Student: Which surface of the target does this nanobody cover? The target is a DUF4189 domain-containing protein from Pseudomonadota, possibly just one domain of it.

Target sequence: METRWGAIATDKESGKVGIFGDMTTRRKAETGAIAQCQRKGGADCKLQLTYYNQCGVLAWGSGKMSTASAPTLEEASELALNECERVGKDCEIFFSDCSYAKKVR

Starting nanobody: QVQLQESGGGLVQAGDSLRLSCAASGRTSRIHLMGWFRQAPGKEREFVAGINVKDGSTHYADFVKGRFTISRDNVKNTVYLQMNSLKPEDTAVYYCAASLARFGSFEPRMMEYWGQGTQVTVSS

The two are predicted to dock like this:
Amino acid sequence: METRWGAIATDKESGKVGIFGDMTTRRKAETGAIAQCQRKGGADCKLQLTYYNQCGVLAWGSGKMSTASAPTLEEASELALNECERVGKDCEIFFSDCSYAKKVR
Amino acid sequence: QVQLQESGGGLVQAGDSLRLSCAASGRTSRIHLMGWFRQAPGKEREFVAGINVKDGSTHYADFVKGRFTISRDNVKNTVYLQMNSLKPEDTAVYYCAASLARFGSFEPRMMEYWGQGTQVTVSS
């Protein structure tokens, strides 16, 4: 089994998000997420979450943006929504990804 | 929590039609995307057709070439896949899937809930 990486980057001021998964290295996932956030127009994109062989999500509501990772999307979504709703309102999942290990050839 | 239940699979002959149904139950109000995927023996699960349940937009894989149509009954929280002009290469297990992600895509790794699958077999 070969590890797969994912990452989420955000520009909190503009609300732009990059999510980049299923990468063979941490660096590829992190740089890809930042690059995607920048291509969408983010001026100050920063890493919020890096995960491997798991799922990552971004939740967003009024006044709060949160990320979480977990073995399943359902678990990650629950964690992110709970954190988002501690302070914010009307939280939804905006982005999600699973980057699970893959069988090598 | 969301549960998805597929129905309508079976054995048919080339040229026949089949209609698959996927009923969503549970906390369905957070669902943004629903779609159909398929997996043939020895192949990876692949996207077939999808619908954004908030705006009604539809998306199809290139191999569909107008043979399949996805639709939704908002009252029943049910998505349908009408499959016409079936070919032996359409033989696969067909899965219904749903995503909570508002800006998600129809990638298997981004689908949060999955049904158990329904077998479609198309004989020559």

Tutor: It covers a strand around target I93 to C98 and a helical face from L73 to E85, mostly using CDR3. Numbering is sequential along each chain, with no antibody scheme. Every structure and outcome here is a computed prediction, not a measurement.

Student: Each round is compared with the parent sequence, the best design so far. What does F103G do?

Tutor: Binder F103, in CDR3, rests against target F94 and F95 and forms a backbone hydrogen bond with F94. With glycine, predicted binding is weaker. No reliable pose emerges, probably because the aromatic contact is gone and the backbone is looser.

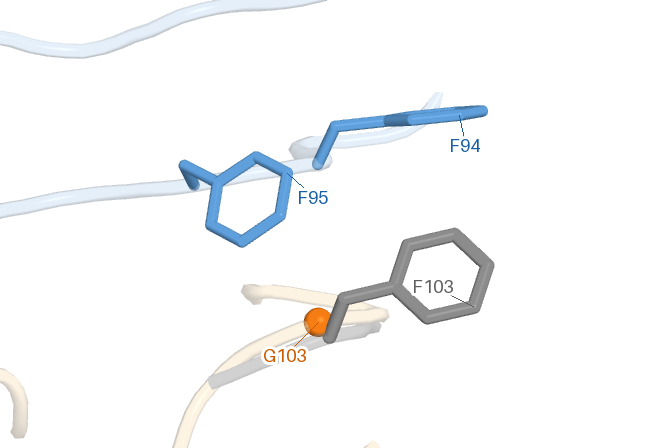
F103G beside target F94 and F95, with the old side chain gray, the new one orange and target residues blue. In every panel, a dashed line is a polar contact in that particular model; a bond that most other predictions lack is treated as absent in the text.

Student: What about R102W, next door?

Tutor: Binder R102 lies against target F94, and its backbone hydrogen-bonds to that of I93. Tryptophan is expected to hurt. The placement becomes uncertain; a broad, rigid ring may not fit where a slender chain does.

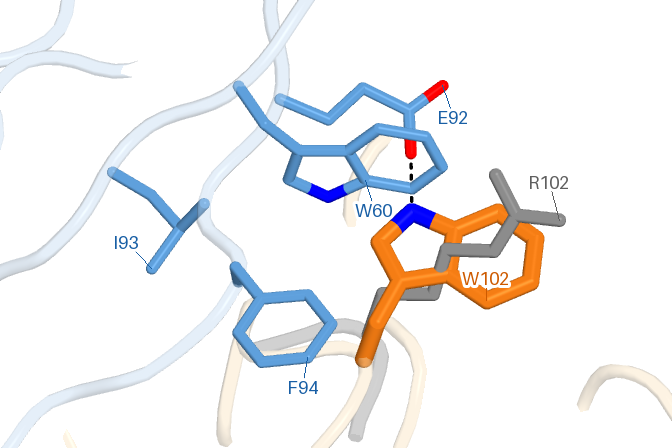
R102W with target W60, E92, I93 and F94.

Student: And a smaller side chain, R102V?

Tutor: In place of arginine's long chain along target F94, valine gives lower predicted affinity. Again the pose is unresolved. Valine may be too short, and it branches right beside the backbone.

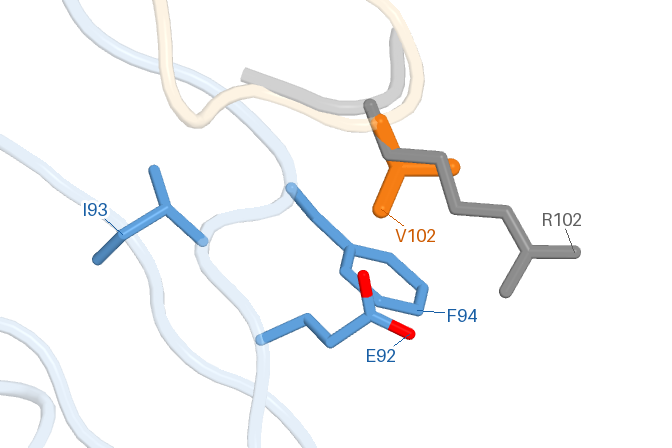
R102V with target E92, I93 and F94.

Student: How does F103W fare?

Tutor: It replaces the ring touching target F94 and F95, and computed binding is about unchanged. Tryptophan keeps the contact and backbone bond with F94, and reaches target V17 and I19 instead of F95. Either aromatic seems to serve, but the parent sequence stays.

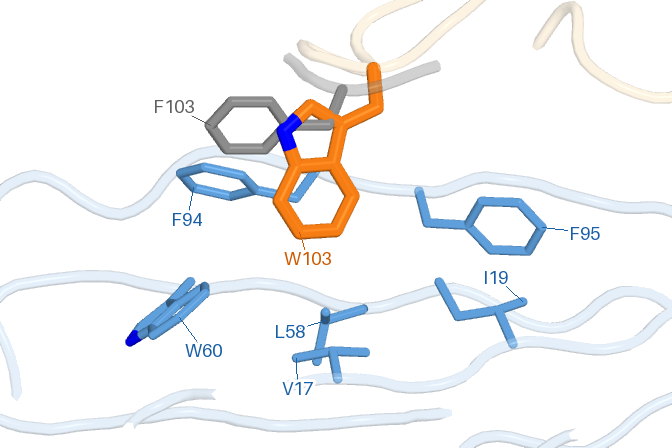
F103W among target V17, I19, L58, W60, F94 and F95.

Student: What happens with R102M?

Tutor: The arginine that meets target I93 and F94 loses its charge, and predicted affinity holds level. Methionine keeps the I93 backbone bond and lies against E92 and F94. This suggests that a long, flexible, unbranched chain matters more than charge. It is not carried forward.

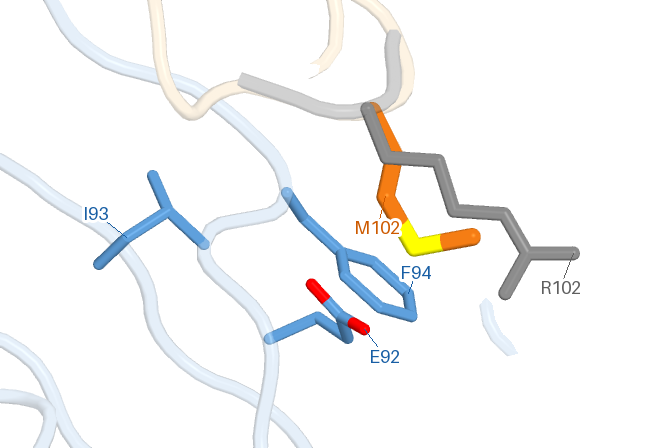
R102M next to target E92, I93 and F94.

Student: And L100W?

Tutor: Binder L100, also in CDR3, sits against target I93. Tryptophan is about equal by the score, so leucine stays. The ring touches S77 on the target helix instead, apparently trading one contact for another.

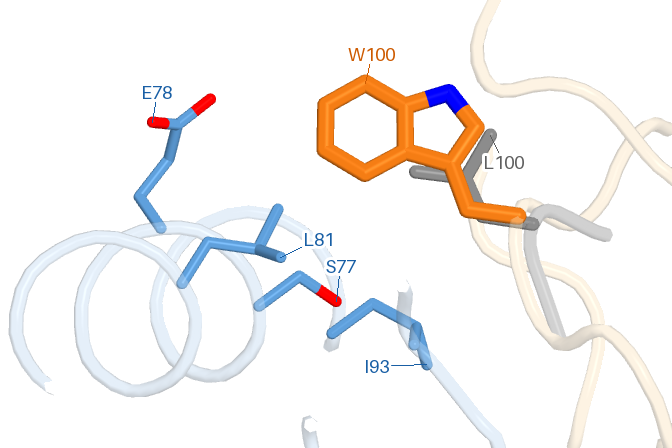
L100W with target S77, E78, L81 and I93.

Student: What does R102D do?

Tutor: It puts a short acid where arginine runs along target I93 and F94. Predicted binding is much weaker, and no dependable pose is found. Aspartate offers F94 little nonpolar surface and may be repelled by target E92.

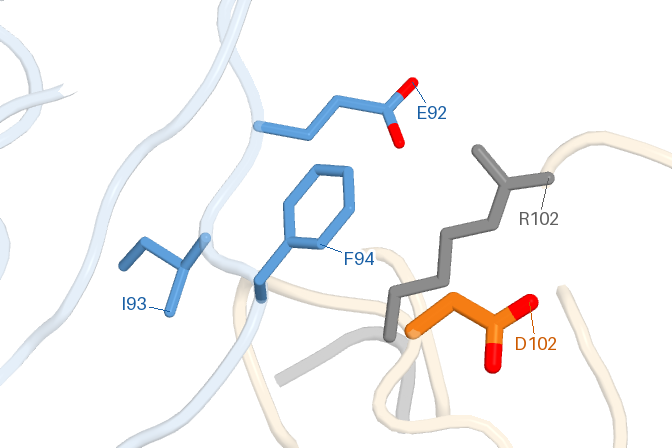
R102D near target E92, I93 and F94.

Student: What about S105G?

Tutor: Binder S105, in CDR3, has no lasting contact with the target. Computed binding goes up with glycine, making this the parent sequence. Glycine has no steady partner either, though binder Q1 gains a hydrogen bond from its backbone to target E74. Local contacts don't explain the gain; perhaps the loop bends more easily.

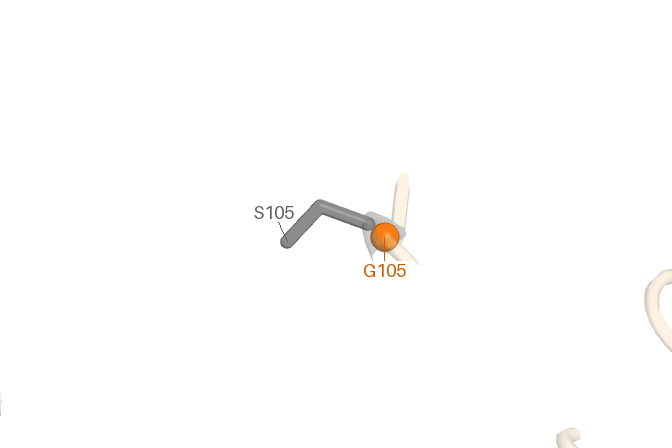
S105G, with no target residue close enough to be drawn.

Student: On that background, what of R102I?

Tutor: Here R102 forms a salt bridge with target E92, besides its I93 and F94 contacts. Predicted affinity is far lower with isoleucine. It touches E92 and F94 and keeps the I93 bond, but the salt bridge goes, and binder E112 loses its packing against target E74. Since methionine is tolerated without a charge, branching near the backbone may be the problem.

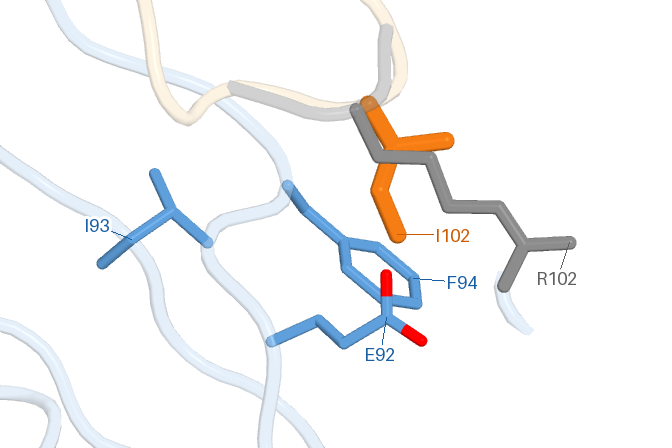
R102I against target E92, I93 and F94.

Student: And Y113P?

Tutor: Binder Y113, at the end of CDR3, leans on target E74. Proline is expected to hurt badly. It makes no steady contact, binder Q1 loses its bond to E74, and R30 in CDR1 loses target L81 and E85. Proline's constrained backbone probably disturbs how the nanobody meets the helix.

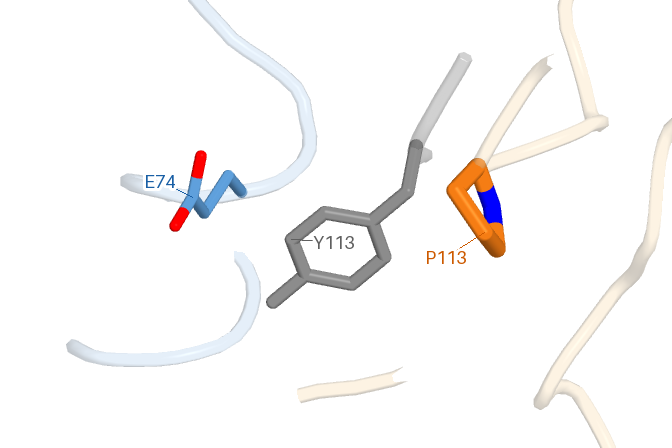
Y113P beside target E74.

Student: How does L100D turn out?

Tutor: The leucine against target I93 becomes an acid, and computed binding goes down sharply. The complex has no trustworthy pose. Burying a charge against a hydrophobic side chain is likely costly.

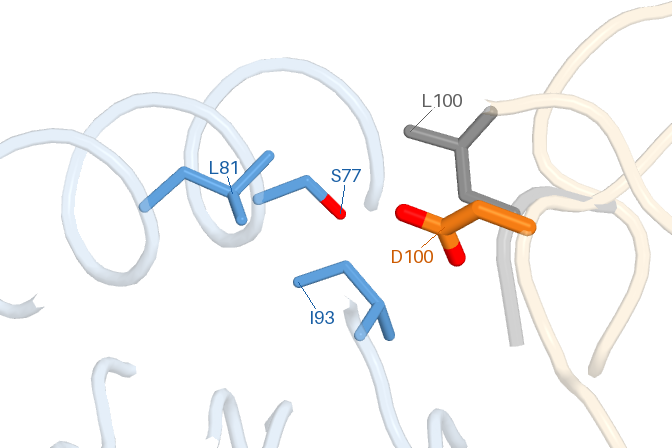
L100D laid onto the earlier design's pose, with target S77, L81 and I93.

Student: What about E112A?

Tutor: Binder E112, in CDR3, touches target L73 and E74 and hydrogen-bonds to S77 and the E74 backbone. Alanine is inferior by the score, keeping only the L73 contact. Binder H32 gains a hydrogen bond to target E92, while R30 loses one to the target C91 backbone. Losing the polar link to the helix is a plausible cause.

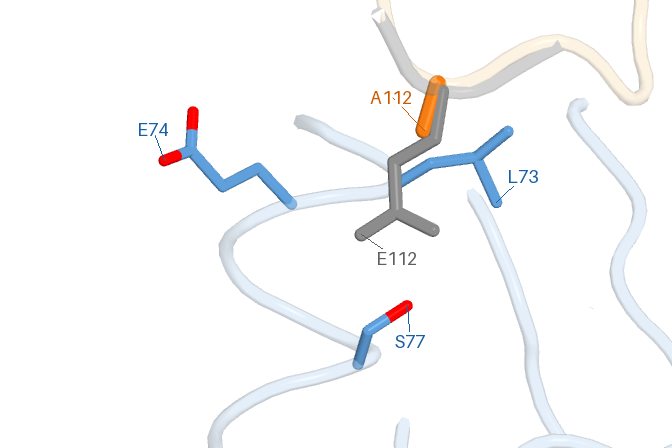
E112A with target L73, E74 and S77.

Student: And R109L?

Tutor: Binder R109, in CDR3, makes a salt bridge with target D97, and both touches C98 and bonds to its backbone. Leucine makes predicted binding much weaker. It touches target Y100 instead, and binder Q1, R30 and A101 lose contacts with target E74, C91 and F95, respectively. The charge pair probably anchors the loop, and leucine cannot supply it.

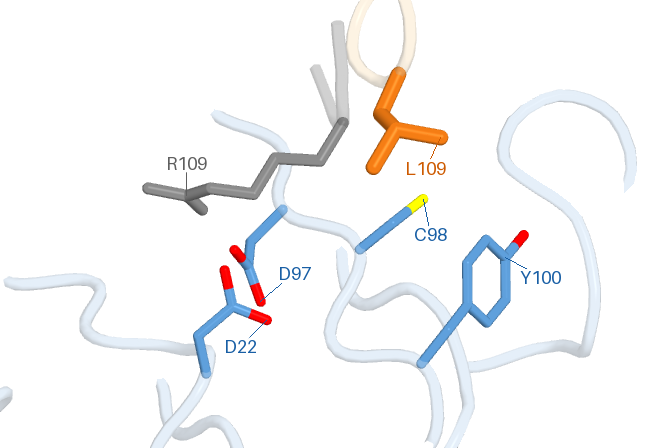
R109L with target D22, D97, C98 and Y100.

Student: What does L100G do?

Tutor: It removes the side chain that covers target I93, and predicted affinity is far lower. The nanobody's position becomes uncertain. Glycine probably leaves a gap and slackens the loop.

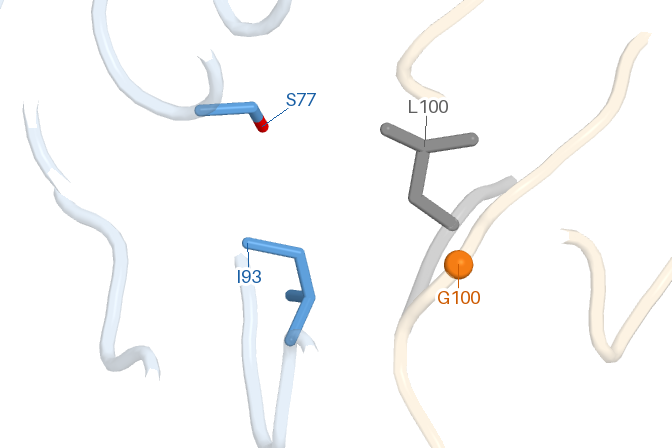
L100G near target S77 and I93.

Student: And S99T?

Tutor: Binder S99, in CDR3, only grazes target S96. Threonine is expected to make little difference and is not kept. It too just brushes S96, so its extra methyl seems to add little, although binder R102 gains a backbone bond with target F94.

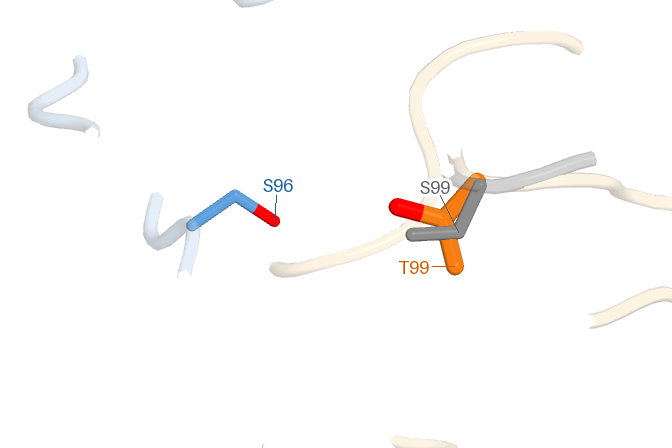
S99T beside target S96.

Student: What happens with L100P?

Tutor: With proline replacing the leucine on target I93, computed binding goes down. Proline still touches I93, but binder Y113 loses its contact with target E74. Its smaller, rigid ring may shift the loop.

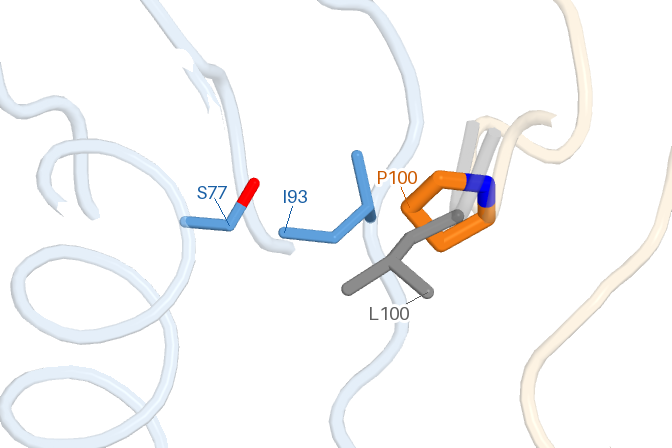
L100P with target S77 and I93.

Student: How about R102G?

Tutor: This removes the side chain that pairs with target E92 and lies along F94. Glycine is far inferior by the score, and no pose can be assigned with confidence. The I93 backbone bond is still chemically possible, so the loop seems to need side-chain support.

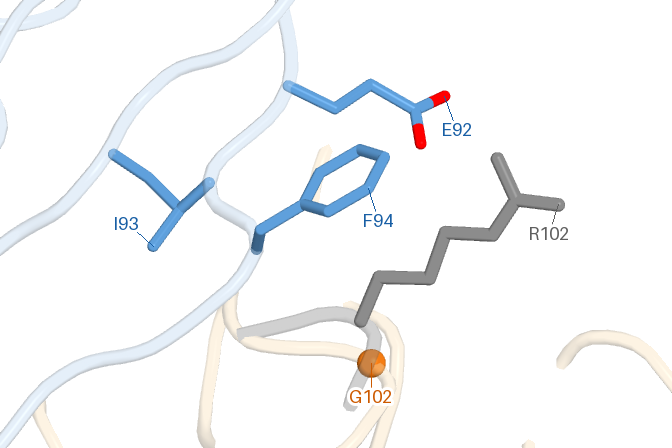
R102G near target E92, I93 and F94.

Student: And E112H?

Tutor: The glutamate meets target L73, E74 and S77. With histidine, predicted binding is stronger, and this becomes the parent sequence. Histidine keeps the L73 contact and S77 hydrogen bond, though not the E74 contacts. Binder R102 gains a backbone bond with target F94, and M110 settles against target S96. Alanine also removes the acid near E74 yet fares worse, so the benefit may lie in shedding that charge while still bonding to S77.

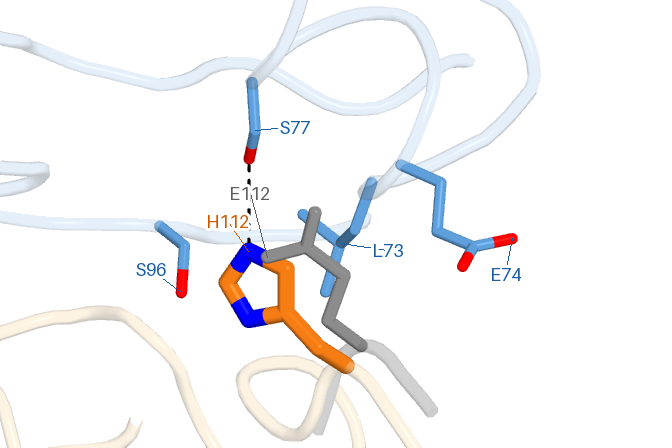
E112H with target L73, E74, S77 and S96.

Student: What about L100F?

Tutor: An aromatic ring replaces the leucine on target I93, and predicted affinity is essentially unchanged. Phenylalanine touches I93 too, consistent with a site that accepts various large hydrophobic residues. The parent sequence keeps leucine.

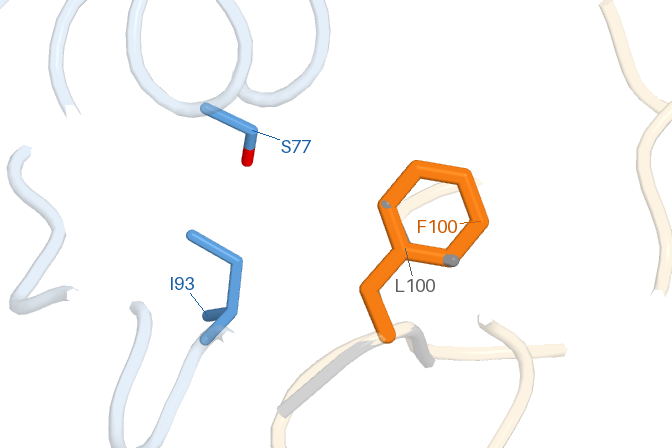
L100F beside target S77 and I93.

Student: Which design is best overall?

Tutor: The one with S105G+E112H. Its predicted binding is much stronger than that of the starting nanobody, and the modelled interface is moderately confident.

Final sequence: QVQLQESGGGLVQAGDSLRLSCAASGRTSRIHLMGWFRQAPGKEREFVAGINVKDGSTHYADFVKGRFTISRDNVKNTVYLQMNSLKPEDTAVYYCAASLARFGGFEPRMMHYWGQGTQVTVSS

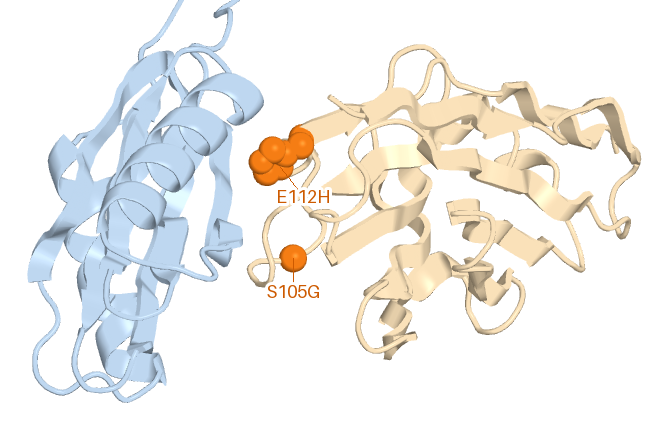
The whole final complex, with the target pale blue, the binder pale orange and the side chains that differ from the start as orange spheres.

Student: So what does this target want from a binder?

Tutor: The predictions favor a CDR3 that pairs its backbone with the target strand at I93, F94 and C98, supported by well-fitting side chains. Binder position 100 needs a large hydrophobic residue near target I93: leucine, phenylalanine or tryptophan. Position 102 needs a long, unbranched chain along target F94, either arginine, which can pair with E92, or methionine. Position 103 favors an aromatic ring against F94, and 109 an arginine facing target D97.

On the helix side, the predictions favor histidine at binder 112, against target L73 and S77, and keeping tyrosine at 113, against E74. Glycine is preferred to serine at 105, despite lacking a steady contact.

They argue against glycine at binder 100, 102 or 103, aspartate at 100 or 102, and proline at 100 or 113. Also best avoided are valine, isoleucine or tryptophan at 102, leucine at 109 and alanine at 112.